# Tuning a minibinder against a bacterial nucleotidyltransferase

Target, a bacterial nucleotidyltransferase: MSPDEILLLKILRELKNVKLETILVGNVACALQGVPVMTQDIDFFVRDTSLNRKKIMQFAKNLKLSVLKPDEALSDMIRTENKEMVVDFVFRLGDKQSFERVRAHSKRVKIGNINAVVASLEDVLLAKKEADRPKDRVVIKLIEETIRIRNEIKKG

Starting binder: MSKKEKIKRIVRPKIILYFTGKKQKKISKIFLLGIKFILKEQGLDLTDEEVKKAVKEVIEELKKEQ

Predicted structure:
């Protein structure tokens, strides 16, 4: 198993252990759906509740991850990290997409023995376009091309 | 169309896109998992080894077409 897959499975197992409901988003979600992007951070969309924030803290403790600036950044995310991995928890995906709506569009992707809930390419694309960050310009184009290719394959 | 031809038809455009504008020679393991998932959505339930083999064959075919 590659280091990327081993780390992803380690993370997914611990999310299950702390019973945190997550949707995989960001570049890893895109790569799992055929977008040719580099995957450094692992990003999860979660509901912003006090219970979930406690589960994130337990997750970080169990994996020996530092929680960076938990209350100093905007309230939109929590970053956890160590030398092996960076795992980010975001409380928004774009401006107006509810957790329930994104979950309804999401796919299940089997990674080892775990079915990860992975945001649709369309929902990730919308969020990246709304954020309009310069670093995302190339990824946006790659997502659009991946969707186009997917649609061409369906035509037969 | 044979199973092998169906697999390559799905895999080939993604490999082309993967190397567009890039000089890297290595396919990430996460991307390979994505290929496996896409193939499964099309009714092609391959093992990890079968996916790696198909990707390598497509890469070699693309190199010969230069």
């Amino acid at each position: 198993m590659s280091p990327d897959e081993i780390l992803l499975l380690k993370i997914l197992r611990e999310l299950k252990n702390v019973k945190l409901e997550t949707i995989l988003v960001g570049n890893v979600a895109c790569a799992l759906q055929g977008v040719p992007v580099m995957t450094q951070d692992i990003d999860f969309f979660v509901r912003d509740t006090s219970l979930n924030r406690k589960k994130i803290m337990q997750f970080a403790k169990n994996l020996k991850l530092s929680v960076l600036k938990p209350d100093e950044a905007l309230s939109d995310m929590i970053r956890t990290e160590n030398k092996e991995m960076v795992v980010d928890f975001v409380f928004r995906l774009g401006d107006k997409q509810s957790f329930e709506r994104v979950r309804a569009h999401s796919k299940r992707v089997k990674i080892g023995n775990i079915n990860a809930v992975v945001a649709s390419l369309e929902d990730v694309l919308l969020a990246k376009k709304e954020a309009d960050r310069p670093k995302d310009r190339v990824v946006i184009k790659l997502i659009e091309e991946t969707i186009r290719i997917r649609n061409e394959i369906k035509k037969g | 169309m044979s199973k092998k031809e169906k697999i390559k038809r799905i895999v080939r455009p993604k490999i082309i896109l993967y190397f567009t504008g890039k000089k890297q020679k290595k396919i990430s393991k996460i991307f390979l998992l994505g290929i496996k998932f896409i193939l499964k959505e099309q009714g092609l339930d391959l093992t990890d080894e079968e996916v790696k083999k198909a990707v390598k064959e497509v890469i070699e075919e693309l190199k010969k077409e230069q």

All structures and binding effects here are computed rather than measured, and they may be mistaken.

## Helix 2 and neighbouring positions

Step 1. What is the net effect on binding when the starting binder, the first parent, receives G34W?

Result: A predicted net loss. Binder G34, in helix 2, lightly brushes target A31, L32 and Q33. With tryptophan, the binder cannot be placed reliably. Glycine probably lets the helix approach this stretch closely, leaving no room for a large ring.

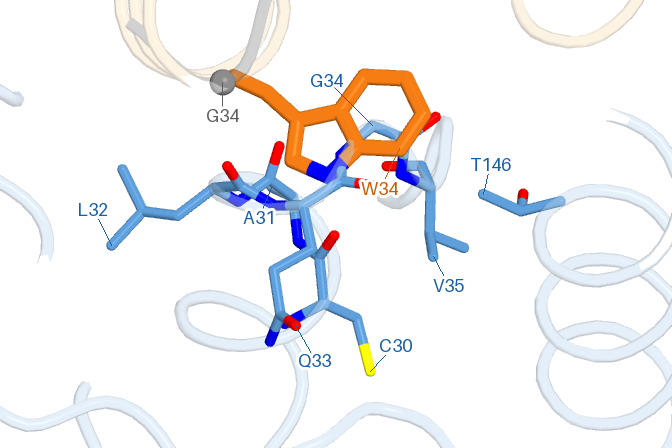
G34W laid onto the parent's pose near target A31, L32 and Q33, with the old side chain gray, the new one orange and target residues blue. Only one of the repeated predictions is pictured each time, with dashes for its possible hydrogen bonds; the discussion ignores those that don't recur across predictions.

Step 2. Is the pair I10Y and L33V enhancing, neutral or detrimental for affinity?

Result: Detrimental, by prediction. Binder I10, in helix 1, rests against target I153, and binder L33, in helix 2, against target E5 and L32. The variant has no dependable pose. Tyrosine may be too bulky or valine too short, but the two effects cannot be separated.

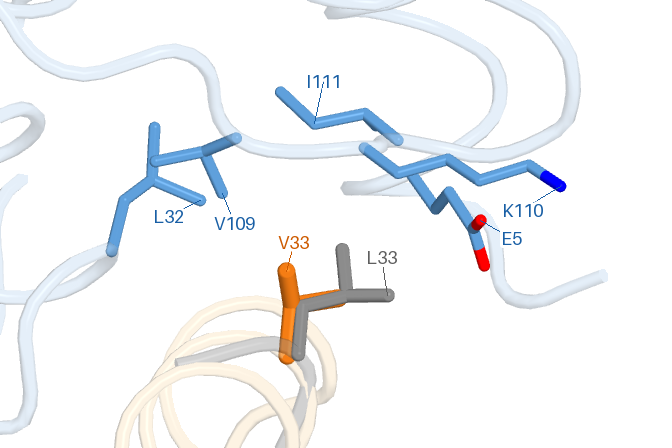
L33V beside target E5, L32 and I111.

Step 3. What is the predicted binding consequence of I38V?

Result: Improvement. Binder I38, in helix 2, leans on target Q33, whereas the shorter valine only grazes target Q33 and G34. Elsewhere, binder K14 gains a hydrogen bond to the backbone of target G34, and the backbones of binder K29 and I30 bond to target D4. Binder F31 loses some packing, but binder D48 no longer sits near the like-charged target E5. Removing one carbon may let the helix settle more comfortably. This variant becomes the parent.

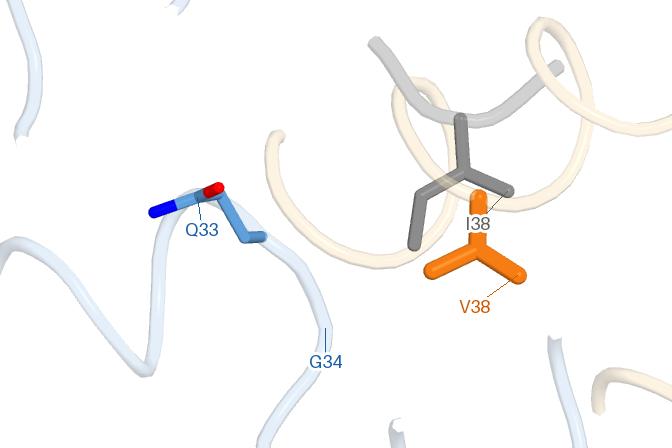
I38V beside target Q33 and G34.

Step 4. Do Y18F, Q24W and E41L together leave the target bound more firmly than the parent does?

Result: No, far less firmly in the prediction. In the parent, helix 1 residue Y18 touches target P36 and M38, loop residue Q24 touches target M38, and helix 2 residue E41 just reaches target R150. All three substitutions trade polar groups for greasier ones, and no trustworthy pose emerges. The blame cannot be pinned on any one.

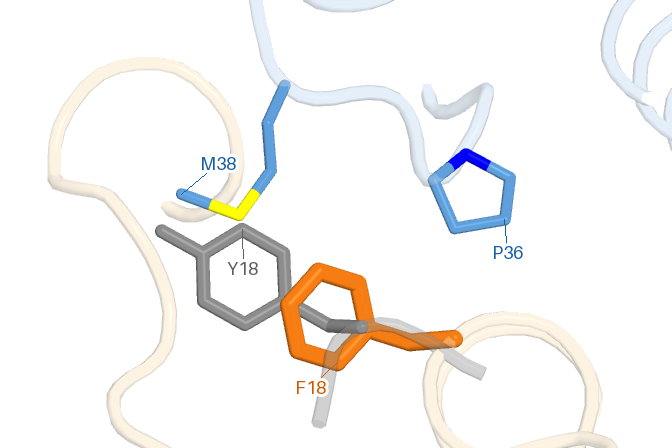
Y18F beside target P36 and M38.

Step 5. Is it true that G34V with F37E would leave binding unaffected?

Result: No, predicted binding drops sharply. Binder G34 lies close to target residues 31 to 34, while binder F37, a turn along helix 2, covers target Q33, K107 and V109. The variant's placement is uncertain. Valine may crowd the close approach, and glutamate removes a broad nonpolar surface, so either could be responsible.

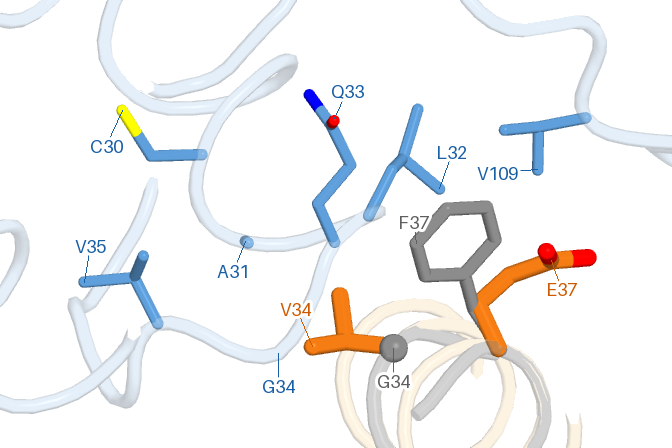
F37E and G34V laid onto the parent's pose near target L32, Q33 and V109.

Step 6. Does L33I make the binder less effective at binding the target?

Result: No, it is predicted to be more effective. Leucine and isoleucine both nestle against target L32 and I111, so the contacts alone do not explain the gain. Isoleucine keeps the same hydrophobic volume but branches nearer the backbone, which may fit this patch better. L33I is carried forward.

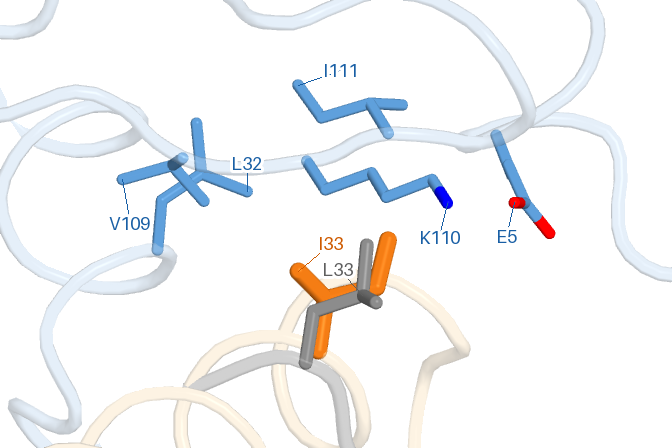
L33I beside target L32, V109 and I111.

## The rim of the interface

Step 7. What is the net effect of combining Y18H, Q42E and I59T?

Result: A net gain in predicted binding. Binder H18 keeps tyrosine's contact with target P36, and binder E42, in helix 2, keeps glutamine's contact with target I153. Position 59, in helix 3, has no lasting target contact either way. Binder P13, L17 and F31 gain packing on target I149, E145 and G34 respectively, while the hydrogen bonds from binder K14 and I30 disappear. Glutamate may suit the nearby positive charges of target R150 and K154, but no substitution can be credited alone. All three enter the parent.

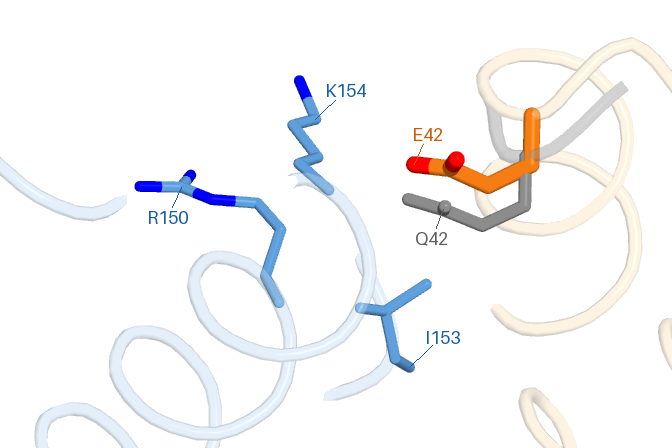
Q42E beside target R150, I153 and K154.

Step 8. How should E41D be classified: enhancing, neutral or detrimental?

Result: Detrimental to predicted affinity. Binder E41 makes only glancing contact with target K107 in this parent, while the shorter aspartate forms a salt bridge with target K154. That apparent gain does not account for the outcome. Exposed salt bridges are often worth little, and aspartate favors helices less than glutamate, which could matter here.

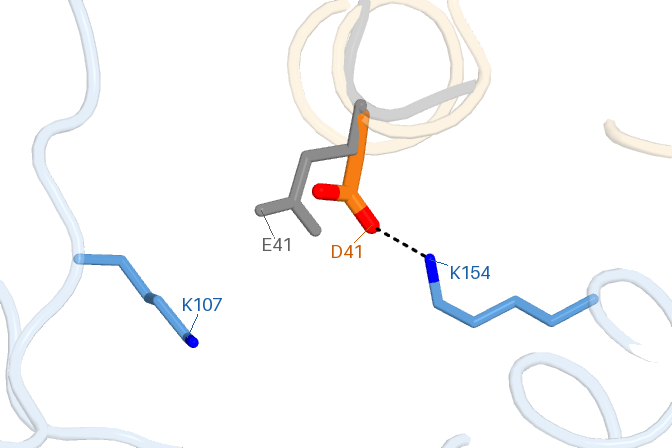
E41D with target K107 and K154.

## Helix 1 and the contacts around it

Step 9. Which word describes the predicted consequence of G21V with K22F?

Result: Decline, and a large one. Position 21, in helix 1, makes no consistent target contact before or after. Binder K22 hydrogen bonds to the backbone of target P36. Phenylalanine cannot do so, and instead lies against target P36 and L142, while binder H18 loses its contact with target P36. The new packing apparently fails to repay these losses.

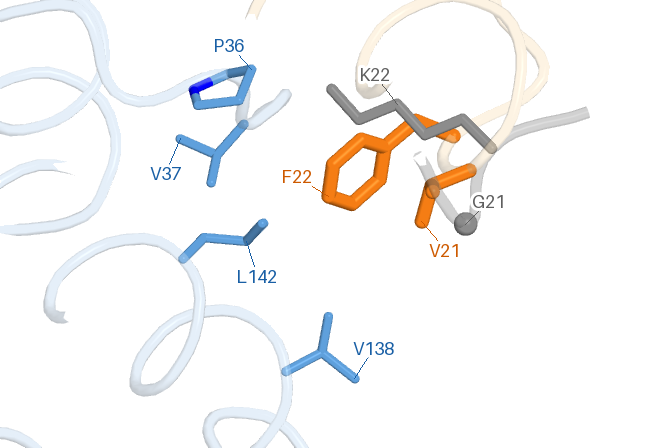
K22F and G21V near target P36, V37 and L142.

Step 10. Would R9K with K29L hold the target more firmly than the parent does?

Result: No, the computed hold is much weaker. Binder R9, in helix 1, lies against target G156, whereas lysine only skims target I153 and G156. Binder K29, in helix 2, contacts target S2 and E5, but leucine keeps only S2 and removes a positive charge beside an acidic patch. Binder L17, F31 and I33 each lose a contact, though binder Q24 gains target M38. Both substitutions plausibly loosen the edges, in unknown shares.

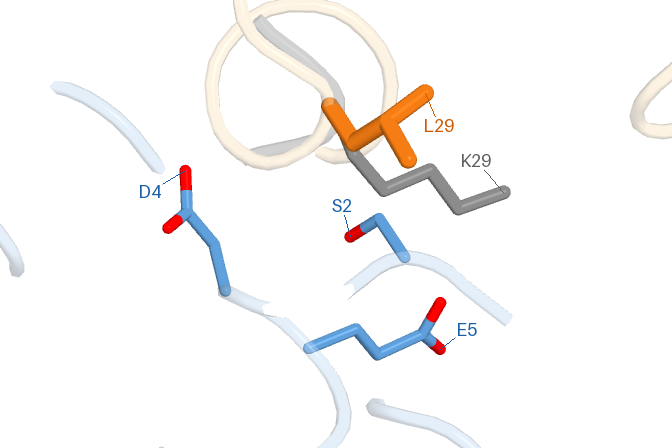
K29L beside target S2, D4 and E5.

Step 11. Is binding unaffected by H18F together with F37E?

Result: No, it is predicted to fall steeply. Binder F18 touches target P36 just as histidine does. Binder E37, however, keeps only target V109 of the ring's partners, losing Q33 and K107, and binder I33 loses target I111. The contacts point toward F37E, which also appears in step 5, although it is never tested alone.

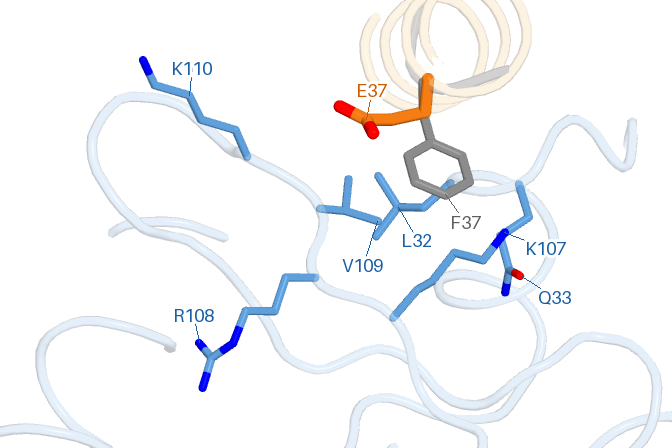
F37E near target Q33, K107 and V109.

Step 12. Does K22F alone render the binder less effective?

Result: Yes, less effective according to the model. Binder F22 gives up lysine's hydrogen bond to target P36 and reaches target V37, V138, V139 and L142. Binder Q24 takes over bonding to the backbone of target P36 and also touches target M38. The contacts look favorable and do not explain the loss, which is milder than in step 9.

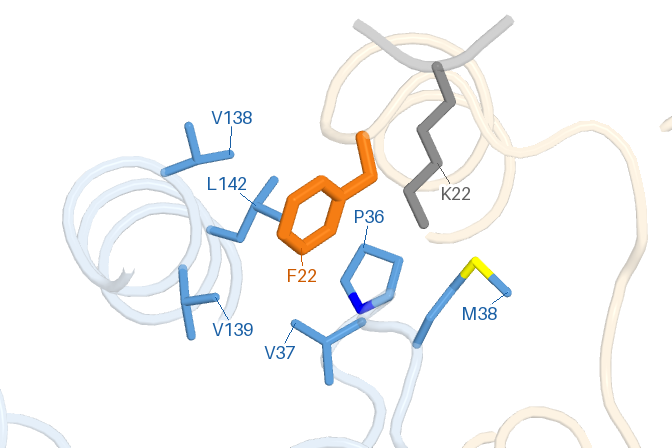
K22F among target P36, V37, V138, V139 and L142.

Step 13. What is the net effect when the parent receives K14L and K22F?

Result: A predicted net gain. Binder K14, in helix 1, only grazes target G34, T146 and I149, while leucine sits against I149, a natural nonpolar partner. Binder F22 now covers target P36, V37, M38 and L142. Binder L17 also reaches target I149, binder V38 meets target R150, and binder E41 forms a salt bridge with that arginine.

Only K14L distinguishes this variant from step 12, so leucine makes the difference when F22 is present, perhaps by reseating helix 1. Whether it would help without F22 is untested. Both substitutions are kept.

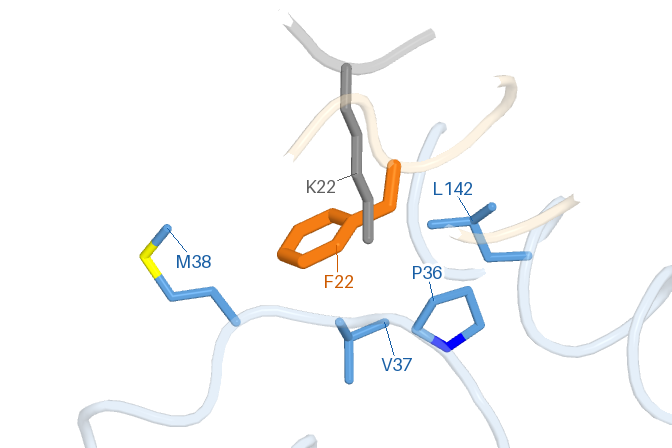
K22F beside target P36, V37, M38 and L142, with the old binder laid onto the new pose.

## The outer contacts of both helices

Step 14. Is I10V with F19R enhancing, neutral or detrimental?

Result: Neutral, as modelled. Binder V10 retains isoleucine's contact with target I153, and position 19, in helix 1, has no stable target contact as either residue. Little changes at the interface, and the parent stays.

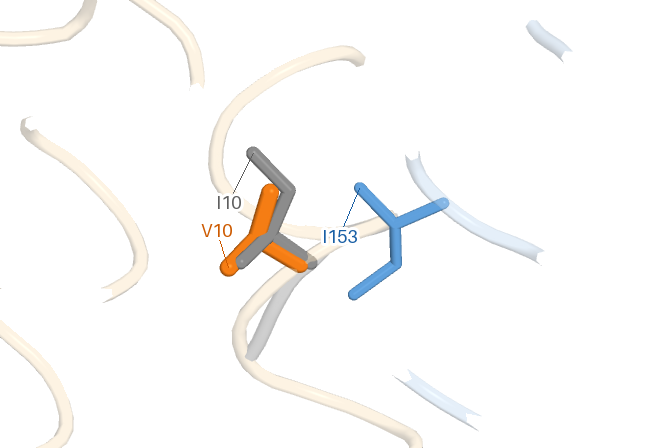
I10V beside target I153.

Step 15. In brief, what is the predicted consequence of G34F with E41D?

Result: A severe decline. In the parent, G34 lies close to target residues 31 to 34, and E41 pairs with target R150. The variant yields no credible pose. A ring at binder position 34 probably obstructs the approach, as inferred for tryptophan, and E41D is already unfavorable by itself in an earlier parent.

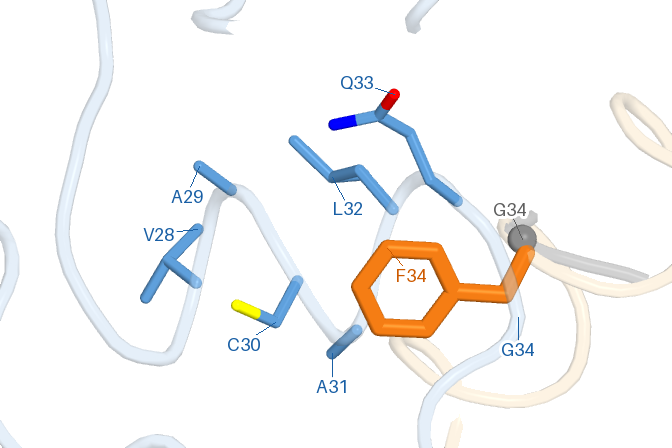
G34F laid onto the parent's pose near target A31, L32 and Q33.

Step 16. Does G21V leave the target more firmly bound than the parent does?

Result: No, about as firmly in the prediction. Binder G21 only brushes target L142, and valine makes fuller contact. Meanwhile, binder R9 loses its hydrogen bond to target G156 and binder H18 loses target P36, so the changes may cancel. The parent is retained.

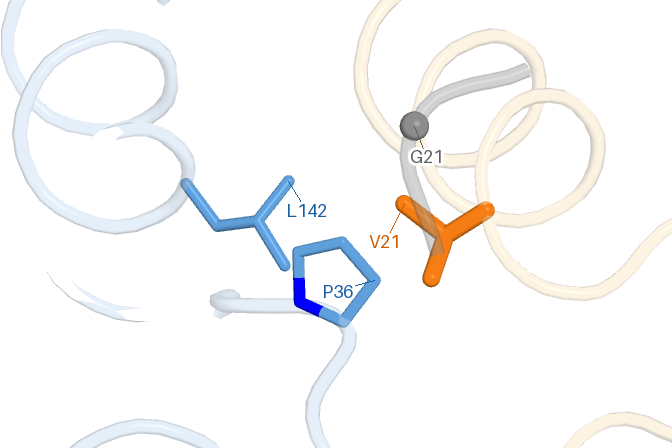
G21V beside target P36 and L142.

## What this target wants

The best design comes from step 13 and carries K14L, Y18H, K22F, L33I, I38V, Q42E and I59T. Its interface is modelled with confidence, and it is predicted to bind far better than the starting binder.

Final binder: MSKKEKIKRIVRPLIILHFTGFKQKKISKIFLIGIKFVLKEEGLDLTDEEVKKAVKEVTEELKKEQ

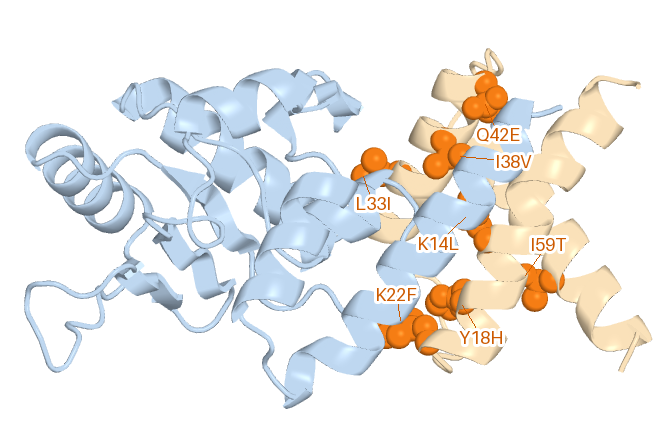
The final complex, with the target pale blue, the binder pale orange and side chains that differ from the start shown as orange spheres.

On binder helix 1, the predictions favor a nonpolar face: isoleucine or valine at 10 against target I153, and P13, L14 and L17 around target I149. Binder H18 and F22 meet the target's P36 loop, but F22 is favorable only in the company of L14.

On binder helix 2, I30 and F31 cover the target around A31 to P36. The predictions favor isoleucine at 33 against target L32 and I111, glycine at 34, an aromatic ring at 37 over target K107 and V109, and a compact valine at 38.

At the rim, they favor keeping binder R9 near target G156, binder K29 opposite target E5, and binder E41 opposite target R150. They argue against any of the larger side chains tried at binder position 34, aspartate at 41 and, less directly, glutamate at 37. An added contact or salt bridge does not by itself mean stronger predicted binding.